# Swapping side chains on a nanobody against HigA

The target is a bacterial HigA family addiction module antidote protein.

Target sequence: MERRPVHPGSVFLEDVMKPLNLSVTDAARMLGVSRKTLSEFVNEKASLSPEMALRISKATNTSAESWLNMQLKLTIWNARQHEPDNVIPFPLAV

Starting nanobody, numbered sequentially along the chain: QVQLVETGGGLVQPGGSLRLSCTASGFTISKKLGTWYRQAPGKQRELVAVIYNDGSRTNYTDSVRGRFTISRDNTKNMVYLQMNSLKPEDTAVYYCNVALLGSWGQGTQVTVSS

Co-folded model of the target and the binder:
């Protein structure tokens, strides 16, 4: 049984913003996004977009893809909580 | 003085295993996420694994999922990364927690030779 994966926004808050003593306001300005956009991300109200991953990558010199891979796992986990049950398999070659 | 020290790296063959340790000093990690990053030569540092402060939730980058397990022992102020089924592409310097104040710790080298 898989528990809900850690949201990348929590990682950004705890590993980047807090150690650097960056407020949401200052970090948002430096990332070039609105305070609301960053607040929703770090409070797990919004998913990591590719655009935000690129901004984080430039700001921290970390791989944008590594952040997005964590978001992908969370996104699939969320979808699996309401997994569709009305899908007919395609007749694929064996 | 806040410090994280990584140990446990080494040279292993493909398919082998290593366990990395991260020892925290100068602060208590029981209120913080545990994280591991890695940096291969010529590449950007990448986020590899994360664990909540109470150990209840984890996440992993796709390339290590199912092979690596992050864990923590808050009574010892430590975070671990168990690495199984190692591949040459896992060769990197591994860092626990990111100090983004313009410096990283020394990390611990993992080399998987083919």
């Amino acid at each position: 049984m898989e528990r809900r994966p850690v949201h990348p926004g929590s990682v950004f808050l705890e590993d980047v913003m807090k150690p650097l003593n960056l407020s949401v306001t200052d970090a948002a300005r430096m990332l070039g996004v609105s305070r609301k956009t960053l607040s929703e991300f770090v409070n797990e109200k919004a998913s990591l977009s590719p655009e935000m991953a690129l901004r984080i990558s430039k700001a921290t010199n970390t791989s944008a893809e590594s952040w997005l891979n964590m978001q992908l796992k969370l996104t699939i986990w969320n979808a699996r909580q309401h997994e569709p049950d009305n899908v007919i398999p395609f007749p694929l070659a064996v | 003085q806040v410090q994280l020290v990584e140990t446990g790296g080494g040279l292993v063959q493909p398919g082998g295993s290593l366990r990395l340790s991260c020892t925290a000093s100068g602060f208590t990690i029981s209120k913080k996420l545990g994280t591991w990053y890695r940096q291969a030569p010529g590449k950007q540092r990448e986020l590899v694994a994360v664990i909540y402060n109470d150990g209840s939730r984890t996440n992993y980058t796709d390339s290590v999922r199912g092979r690596f397990t992050i864990s923590r022992d808050n009574t010892k102020n430590m975070v671990y990364l168990q690495m199984n089924s190692l591949k040459p592409e896992d060769t990197a310097v591994y860092y626990c927690n990111v100090a983004l104040l313009g410096s990283w710790g020394q990390g611990t080298q993992v080399t998987v030779s083919s």

All structures and binding outcomes here are computational predictions, and none has been measured.

## 1. What does Val50Ile + Asn97Met do?

The binder's Val50, in CDR2, rests against the target's Val6, Val11 and Met70. Asn97, in CDR3, only grazes target Asp15.

Prediction: Affinity decreases sharply, and the starting design remains the running best. The variant has no reliable docked position, so its contacts cannot be read. Crowding is plausible, but either swap could be responsible.

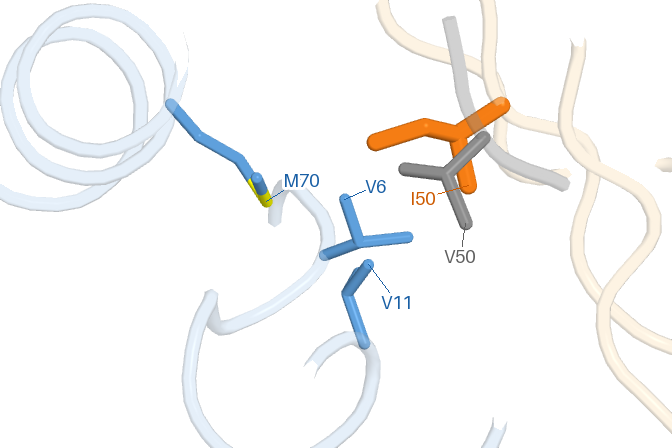
Val50Ile beside target Val6, Val11 and Met70, with the old side chain gray, the new one orange and the target's residues blue. In every panel, a dashed line is a polar contact in that particular model; the description keeps to bonds found in a majority of the models.

## 2. How does Leu33Ser fare?

In CDR1, the binder's Leu33 lies against Ser10, Val11 and Glu14 on a target helix.

Prediction: The calculation strongly disfavors the swap. Serine only brushes Glu14, and the binder's Leu100 loses target Val16, despite a few new contacts elsewhere. In this version of the binder, leucine's coverage of the helix seems to matter.

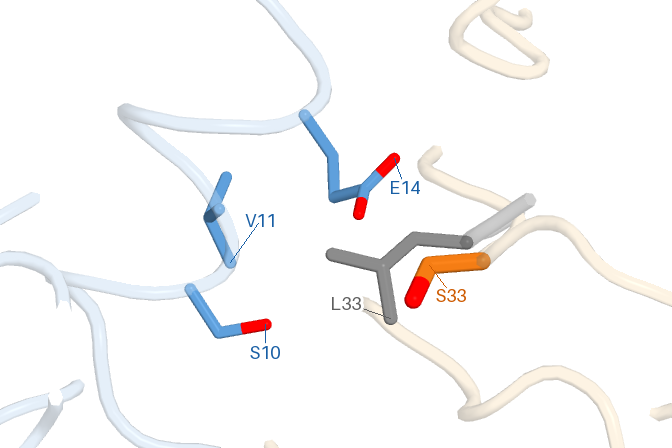
Leu33Ser with target Ser10, Val11 and Glu14.

## 3. What happens with Val98Arg + Leu101Ser?

Both swaps are in CDR3. Val98 hardly reaches target Asp15, while Leu101 sits against target Pro19 and Leu20.

Prediction: This variant is predicted to bind more tightly and becomes the running best. Neither new side chain holds a steady target contact, but the binder's framework gains packing, Tyr37 against target Asp15 and Gln44 against target Asn61. A more polar loop may let the nanobody settle differently, though neither swap can be credited alone.

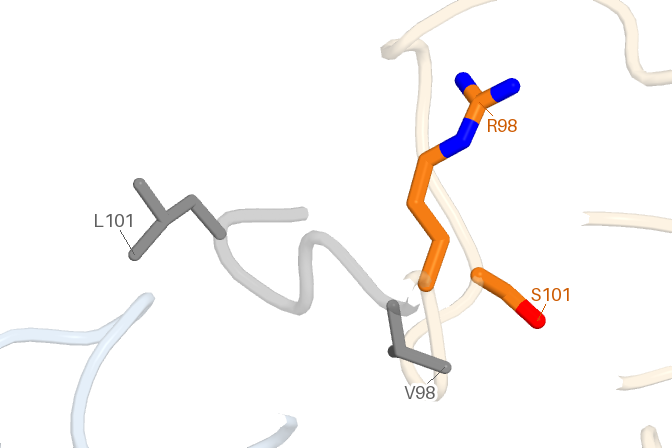
Val98Arg + Leu101Ser, with the old binder laid onto the new pose and no target residue close enough to draw.

## 4. What about Tyr52Asn?

In the running best, CDR2's Tyr52 makes only glancing contact with target Val6.

Prediction: Affinity increases, and Asn52 is carried forward. Asparagine touches Val6 just as lightly, so the contacts do not explain the gain. The large ring is evidently dispensable in the model.

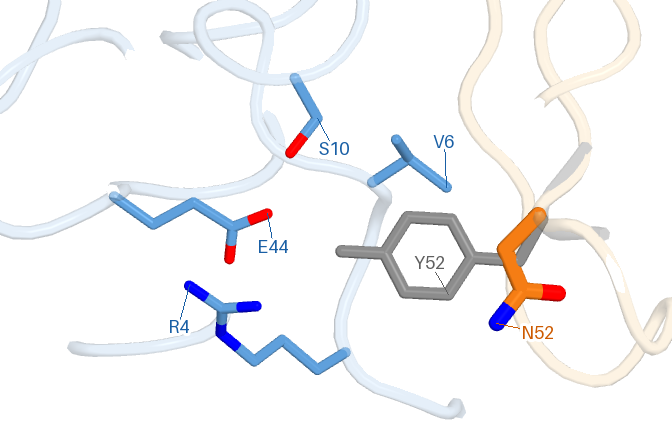
Tyr52Asn with target Arg4, Val6, Ser10 and Glu44.

## 5. Where does Leu33Ser + Ser56Gln lead?

The binder's Leu33 now covers target Val6, Ser10, Val11 and Glu14. Ser56, in CDR2, skims target Arg3.

Prediction: Binding is about unchanged, so the running best stays. Ser33 gives up the packing but hydrogen-bonds to Glu14 through its backbone. Gln56 lies along Arg3 and hydrogen-bonds to it, and the binder's Lys32 gains a salt bridge with target Asp15. These polar contacts may offset the lost packing, although the binder has also changed since Leu33Ser was tried alone.

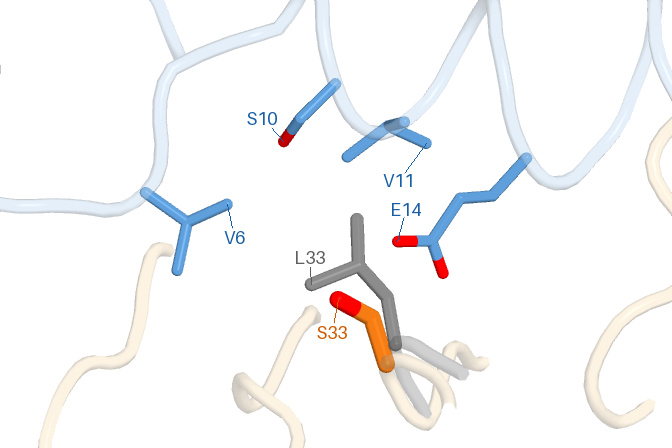
Leu33Ser with target Val6, Ser10, Val11 and Glu14.

## 6. What is the effect of Asn59Arg?

CDR2's Asn59 nestles against target Pro5, Val6 and Met70, hydrogen-bonding to the backbones of the last two.

Prediction: The variant is predicted to bind far more weakly and is dropped. No dependable complex emerges. Arginine is probably too long to reproduce the short amide's bonds, and it brings positive charge near target Lys73.

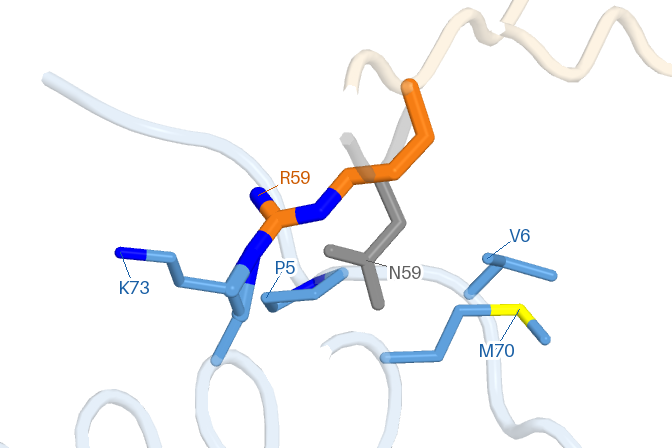
Asn59Arg with target Pro5, Val6, Met70 and Lys73.

## 7. How does Leu33Tyr + Asn97Pro compare?

The binder's Leu33 still contacts target Val6, Ser10, Val11 and Glu14, and Asn97 is at the fringe of target Asp15.

Prediction: The calculation favors this pair, which joins the running best. Tyr33 keeps all those partners except Val11 and adds a hydrogen bond from its backbone to Glu14. Pro97 has no lasting target contact. The binder's Lys32 forms a salt bridge with Asp15, Ala99 meets target Pro19, and Tyr37 shifts its packing from Asp15 to target Thr62. Proline restricts the backbone and may help shape CDR3, but the two effects are not separated here.

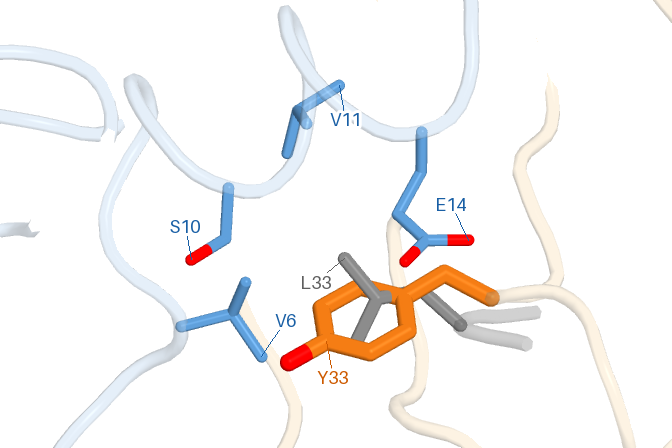
Leu33Tyr with target Val6, Ser10, Val11 and Glu14.

## 8. What comes of Tyr33Met + Ser101Pro?

The binder's Tyr33 lies on target Val6, Ser10 and Glu14, with its backbone bonded to Glu14. Ser101 now rests on target Leu20.

Prediction: Affinity decreases, and neither swap is kept. Met33 adds target Val11 but loses the hydrogen bond, while Pro101 only brushes Leu20 and target Ala59 and Thr60. The binder's Leu47 loses Val11, and Leu100 stops packing against target Asp15 and Trp67. Proline may bend CDR3 enough to unseat its neighbor, though methionine could contribute.

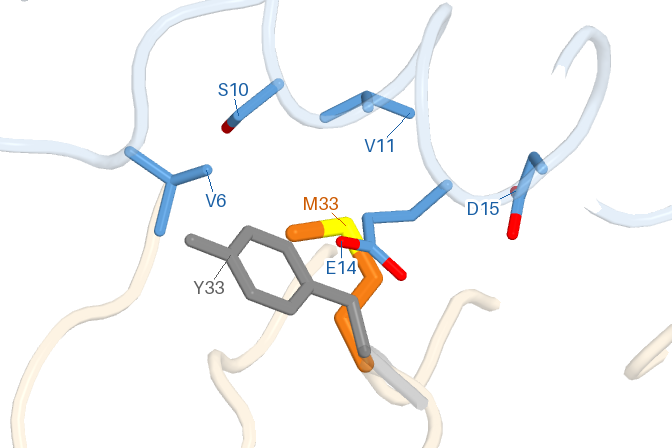
Tyr33Met with target Val6, Ser10, Val11, Glu14 and Asp15.

## 9. What does Arg98Val + Leu100Asn change?

The binder's Arg98 lightly touches target Glu14, Asp15 and Pro19. Leu100 now fits among target Asp15, Val16, Thr60 and Trp67, and shares a backbone-to-backbone hydrogen bond with Asp15.

Prediction: Weaker binding is expected, leaving the running best in place. Both new residues merely graze Pro19, and the binder's Tyr33 loses its bond to Glu14. Polar asparagine is probably a poor match for leucine's largely nonpolar niche, although removing Arg98's charge near the acidic residues may also count.

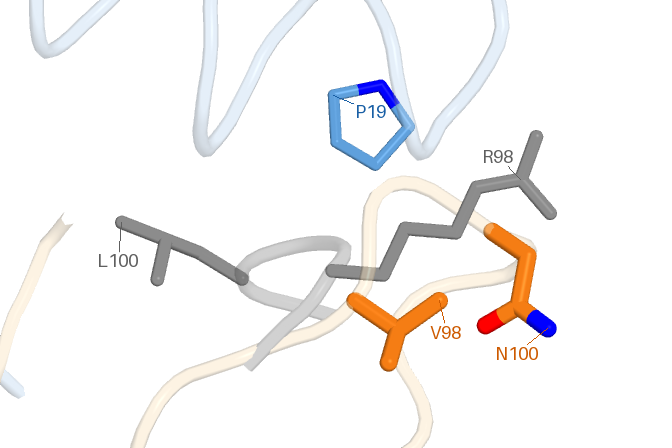
Arg98Val + Leu100Asn near target Pro19, with the old binder laid onto the new pose.

## 10. How does Thr35Asp + Asn52Asp play out?

The binder's Thr35 sits against target Asp15 and hydrogen-bonds to it. Asn52 has only a faint contact with target Val6.

Prediction: Affinity falls steeply, and the pair is discarded. The model cannot place the variant with confidence. Asp35 would replace a hydrogen-bond donor with a negative charge facing Asp15, making repulsion a likely cause, but Asp52 is not tested separately.

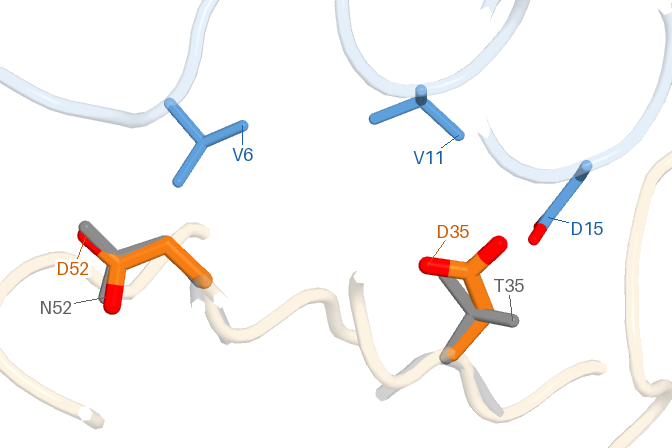
Thr35Asp + Asn52Asp laid onto the earlier design's pose, with target Val6, Val11 and Asp15.

## 11. What follows from Arg98Asn + Leu100His?

The binder's Arg98 hovers by target Glu14, Asp15 and Pro19, while Leu100 occupies its niche beside target Val16 and Trp67.

Prediction: The pair is disfavored by the calculation and set aside. Asn98 makes no consistent contact, and His100 just skims Pro19. The binder also loses Lys32's salt bridge, Tyr33's bond to Glu14 and Ala99's packing against Pro19. CDR3 appears to lose its foothold, perhaps loosening CDR1 with it.

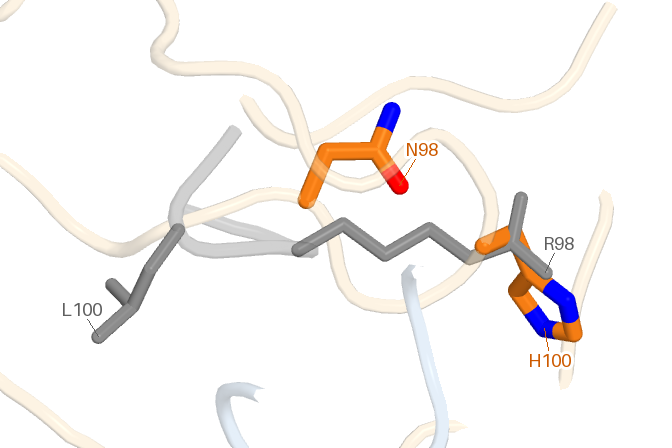
Arg98Asn + Leu100His, with the old binder laid onto the new pose and no target residue close enough to draw.

## 12. What does Leu100Tyr do on its own?

The binder's Leu100 contacts target Asp15, Val16, Thr60 and Trp67, with its backbone bonded to that of Asp15.

Prediction: Binding is much weaker, so leucine stays. Tyrosine keeps the backbone bond, Val16 and Thr60, reaches target Thr62, and hydrogen-bonds to Thr60's backbone. However, it no longer packs against Asp15 or Trp67. The binder's Tyr33 loses its bond to target Glu14, Leu47 loses target Val11, and Trp104 loses Thr62. The ring probably fits the niche poorly, disturbing more than its new bond repays.

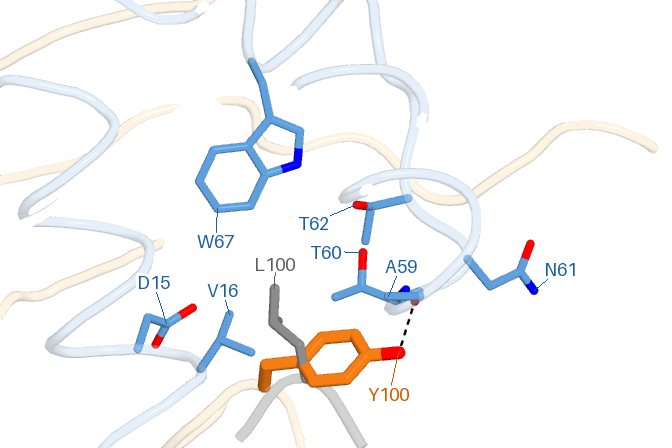
Leu100Tyr with target Asp15, Val16, Thr60, Thr62 and Trp67 among the residues drawn.

## 13. How about Thr28Ser + Tyr33Leu?

CDR1's Thr28 has no steady partner on the target. Tyr33 covers target Val6, Ser10 and Glu14, and its backbone bonds to Glu14.

Prediction: Affinity holds roughly level, and the running best is retained. Ser28 also stays clear of the target. Leu33 trades Val6 for target Val11 and lacks the hydrogen bond, while the binder's Arg57 exchanges packing against target Arg4 for a bond to its backbone. Neither the tyrosine nor its Glu14 bond seems essential, hinting that Pro97 contributed to the earlier gain.

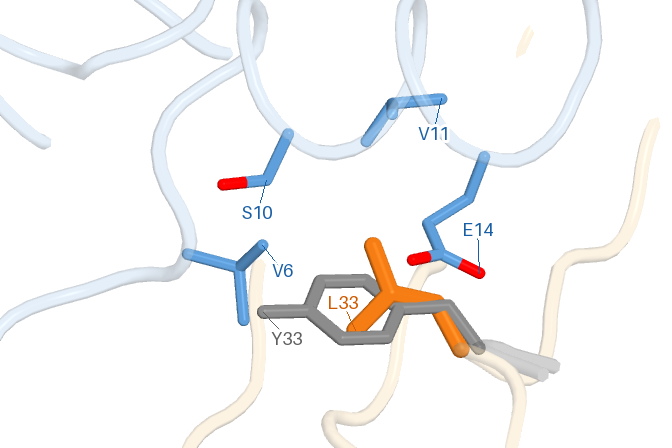
Tyr33Leu with target Val6, Ser10, Val11 and Glu14.

## 14. Where does Leu100Val + Ser101Ile land?

The binder's Leu100 spans target Asp15, Val16, Thr60 and Trp67, and Ser101 leans on target Leu20.

Prediction: This variant is predicted to bind more weakly and is not kept. Val100 preserves leucine's contacts except Trp67, and Ile101 touches both Leu20 and Thr60. The binder's Tyr33 loses its bond to target Glu14, and Trp104 leaves target Thr62. Valine may be too short for the niche, though isoleucine could share the blame.

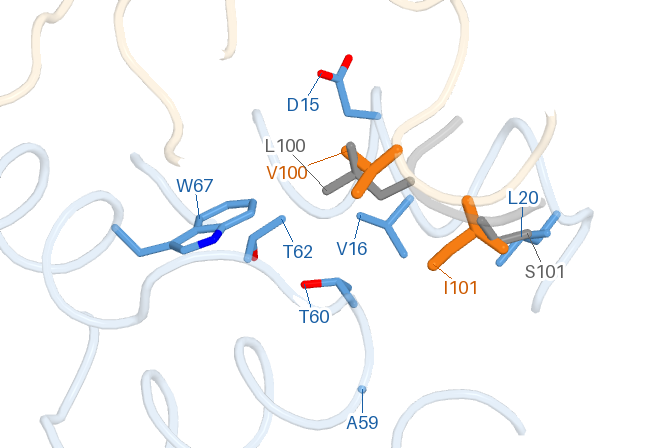
Leu100Val + Ser101Ile with target Asp15, Val16, Leu20, Thr60 and Trp67 among the residues drawn.

## 15. What results from Ala99Met + Leu100His?

The binder's Ala99 rests against target Pro19, next to Leu100 and its contacts with target Asp15, Val16, Thr60 and Trp67.

Prediction: The calculation disfavors the pair, and the running best stands. Both new side chains only brush Pro19, and the binder's Tyr33 loses its bond to target Glu14. Histidine has now left the niche with two different partner swaps, suggesting that its polar ring is a poor fit.

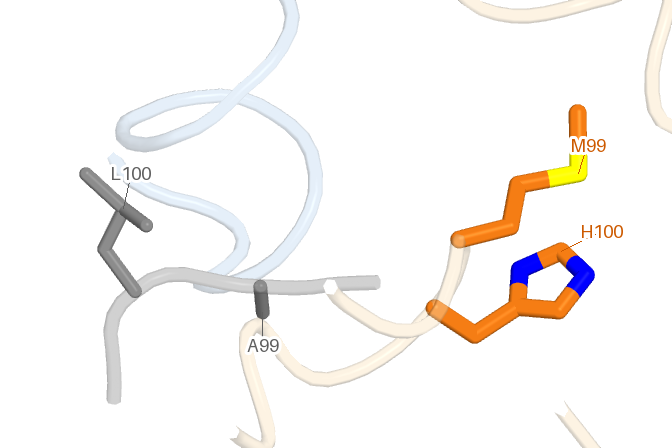
Ala99Met + Leu100His, with the old binder laid onto the new pose and no target residue close enough to draw.

## 16. How does Asn59Thr + Ser101Asn perform?

The binder's Asn59 touches target Pro5 and bonds to the backbones of target Val6 and Met70. Ser101 contacts target Leu20.

Prediction: Affinity drops, so neither swap carries forward. Asn101 still meets Leu20. Thr59 packs against Met70 and target Lys73, but keeps only the Val6 hydrogen bond. The binder's Thr58 loses its backbone bond to Val6, Thr61 its bond to target Asn69, and Leu47 its contact with target Val11. The losses cluster around position 59, suggesting that threonine cannot bridge the two target segments as asparagine does.

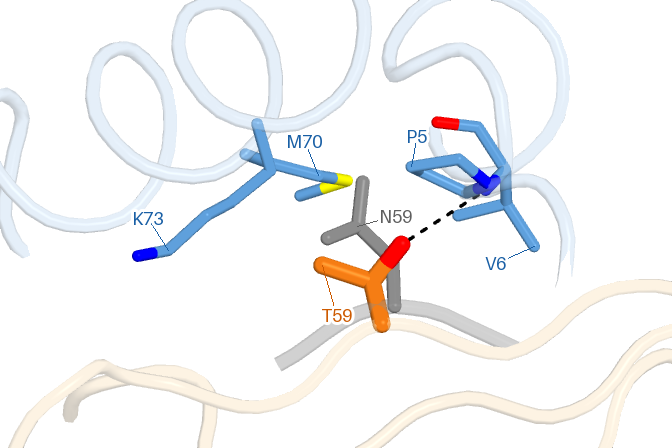
Asn59Thr with target Pro5, Val6, Met70 and Lys73.

## 17. What does Lys32Tyr + Tyr33Phe bring?

The binder's Lys32 forms a salt bridge with target Asp15. Tyr33 lies on target Val6, Ser10 and Glu14, with its backbone bonded to Glu14.

Prediction: The pair is strongly disfavored and is dropped. Tyr32 finds no stable partner, while Phe33 adds target Val11 but loses the hydrogen bond. The binder's Leu100 loses both its bond and its packing with Asp15, and Trp104 loses target Thr62. Since Leu33 was tolerated without the Glu14 bond, the missing lysine is the likelier cause, though it is not isolated.

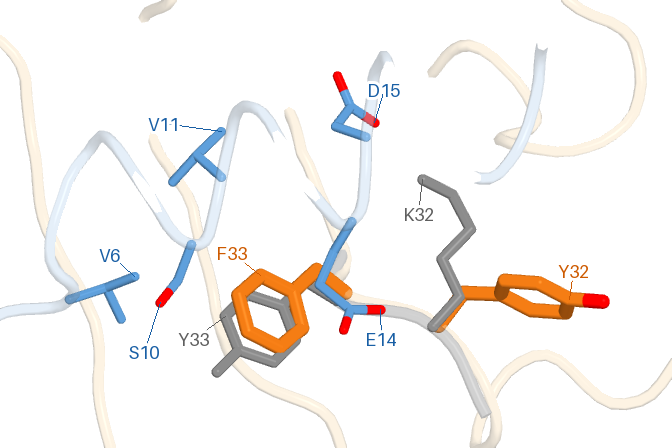
Lys32Tyr + Tyr33Phe with target Val6, Ser10, Val11, Glu14 and Asp15.

## What this target wants from a binder

The best design overall comes from variant 7. It carries Leu33Tyr + Tyr52Asn + Asn97Pro + Val98Arg + Leu101Ser and is predicted to bind much more tightly than the starting nanobody.

Final sequence: QVQLVETGGGLVQPGGSLRLSCTASGFTISKKYGTWYRQAPGKQRELVAVINNDGSRTNYTDSVRGRFTISRDNTKNMVYLQMNSLKPEDTAVYYCPRALSGSWGQGTQVTVSS

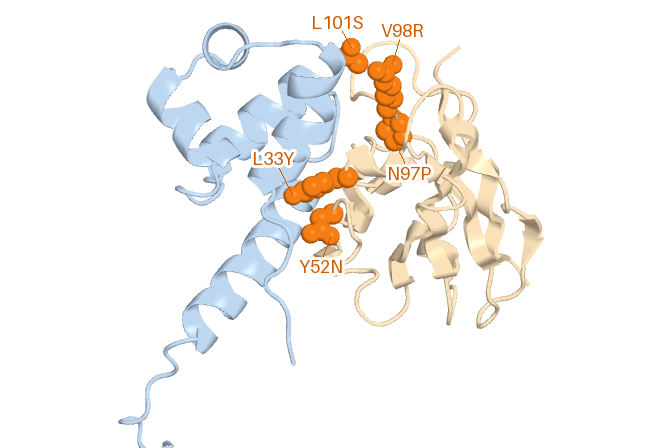
The final complex, with the target pale blue, the binder pale orange and the side chains that differ from the start as orange spheres.

The predictions favor positive charge and hydrogen-bond donors around target Asp15, supplied by the binder's Lys32, Thr35 and Tyr37. They favor leucine at binder position 100, reaching target Val16 and Trp67, and asparagine at 59, linking the backbones of target Val6 and Met70. Position 33 accommodates tyrosine or leucine against the target helix, while serine's result depends on context.

The binder's Val50 and framework Leu47 cover the nonpolar patch around target Val11, and framework Gln44 and Arg45 hydrogen-bond along target Ser57 to Ser63. Of these, only Val50 was varied, and never alone. The favored designs also have a small amide at 52, and Pro97, Arg98 and Ser101 in CDR3, whose benefit may be indirect.

The calculations argue against negative charge facing Asp15, arginine at 59, and aromatic, polar or shorter replacements for Leu100. They also counsel caution with extra bulk at 50 or the removal of Lys32, although both were tried only alongside another swap.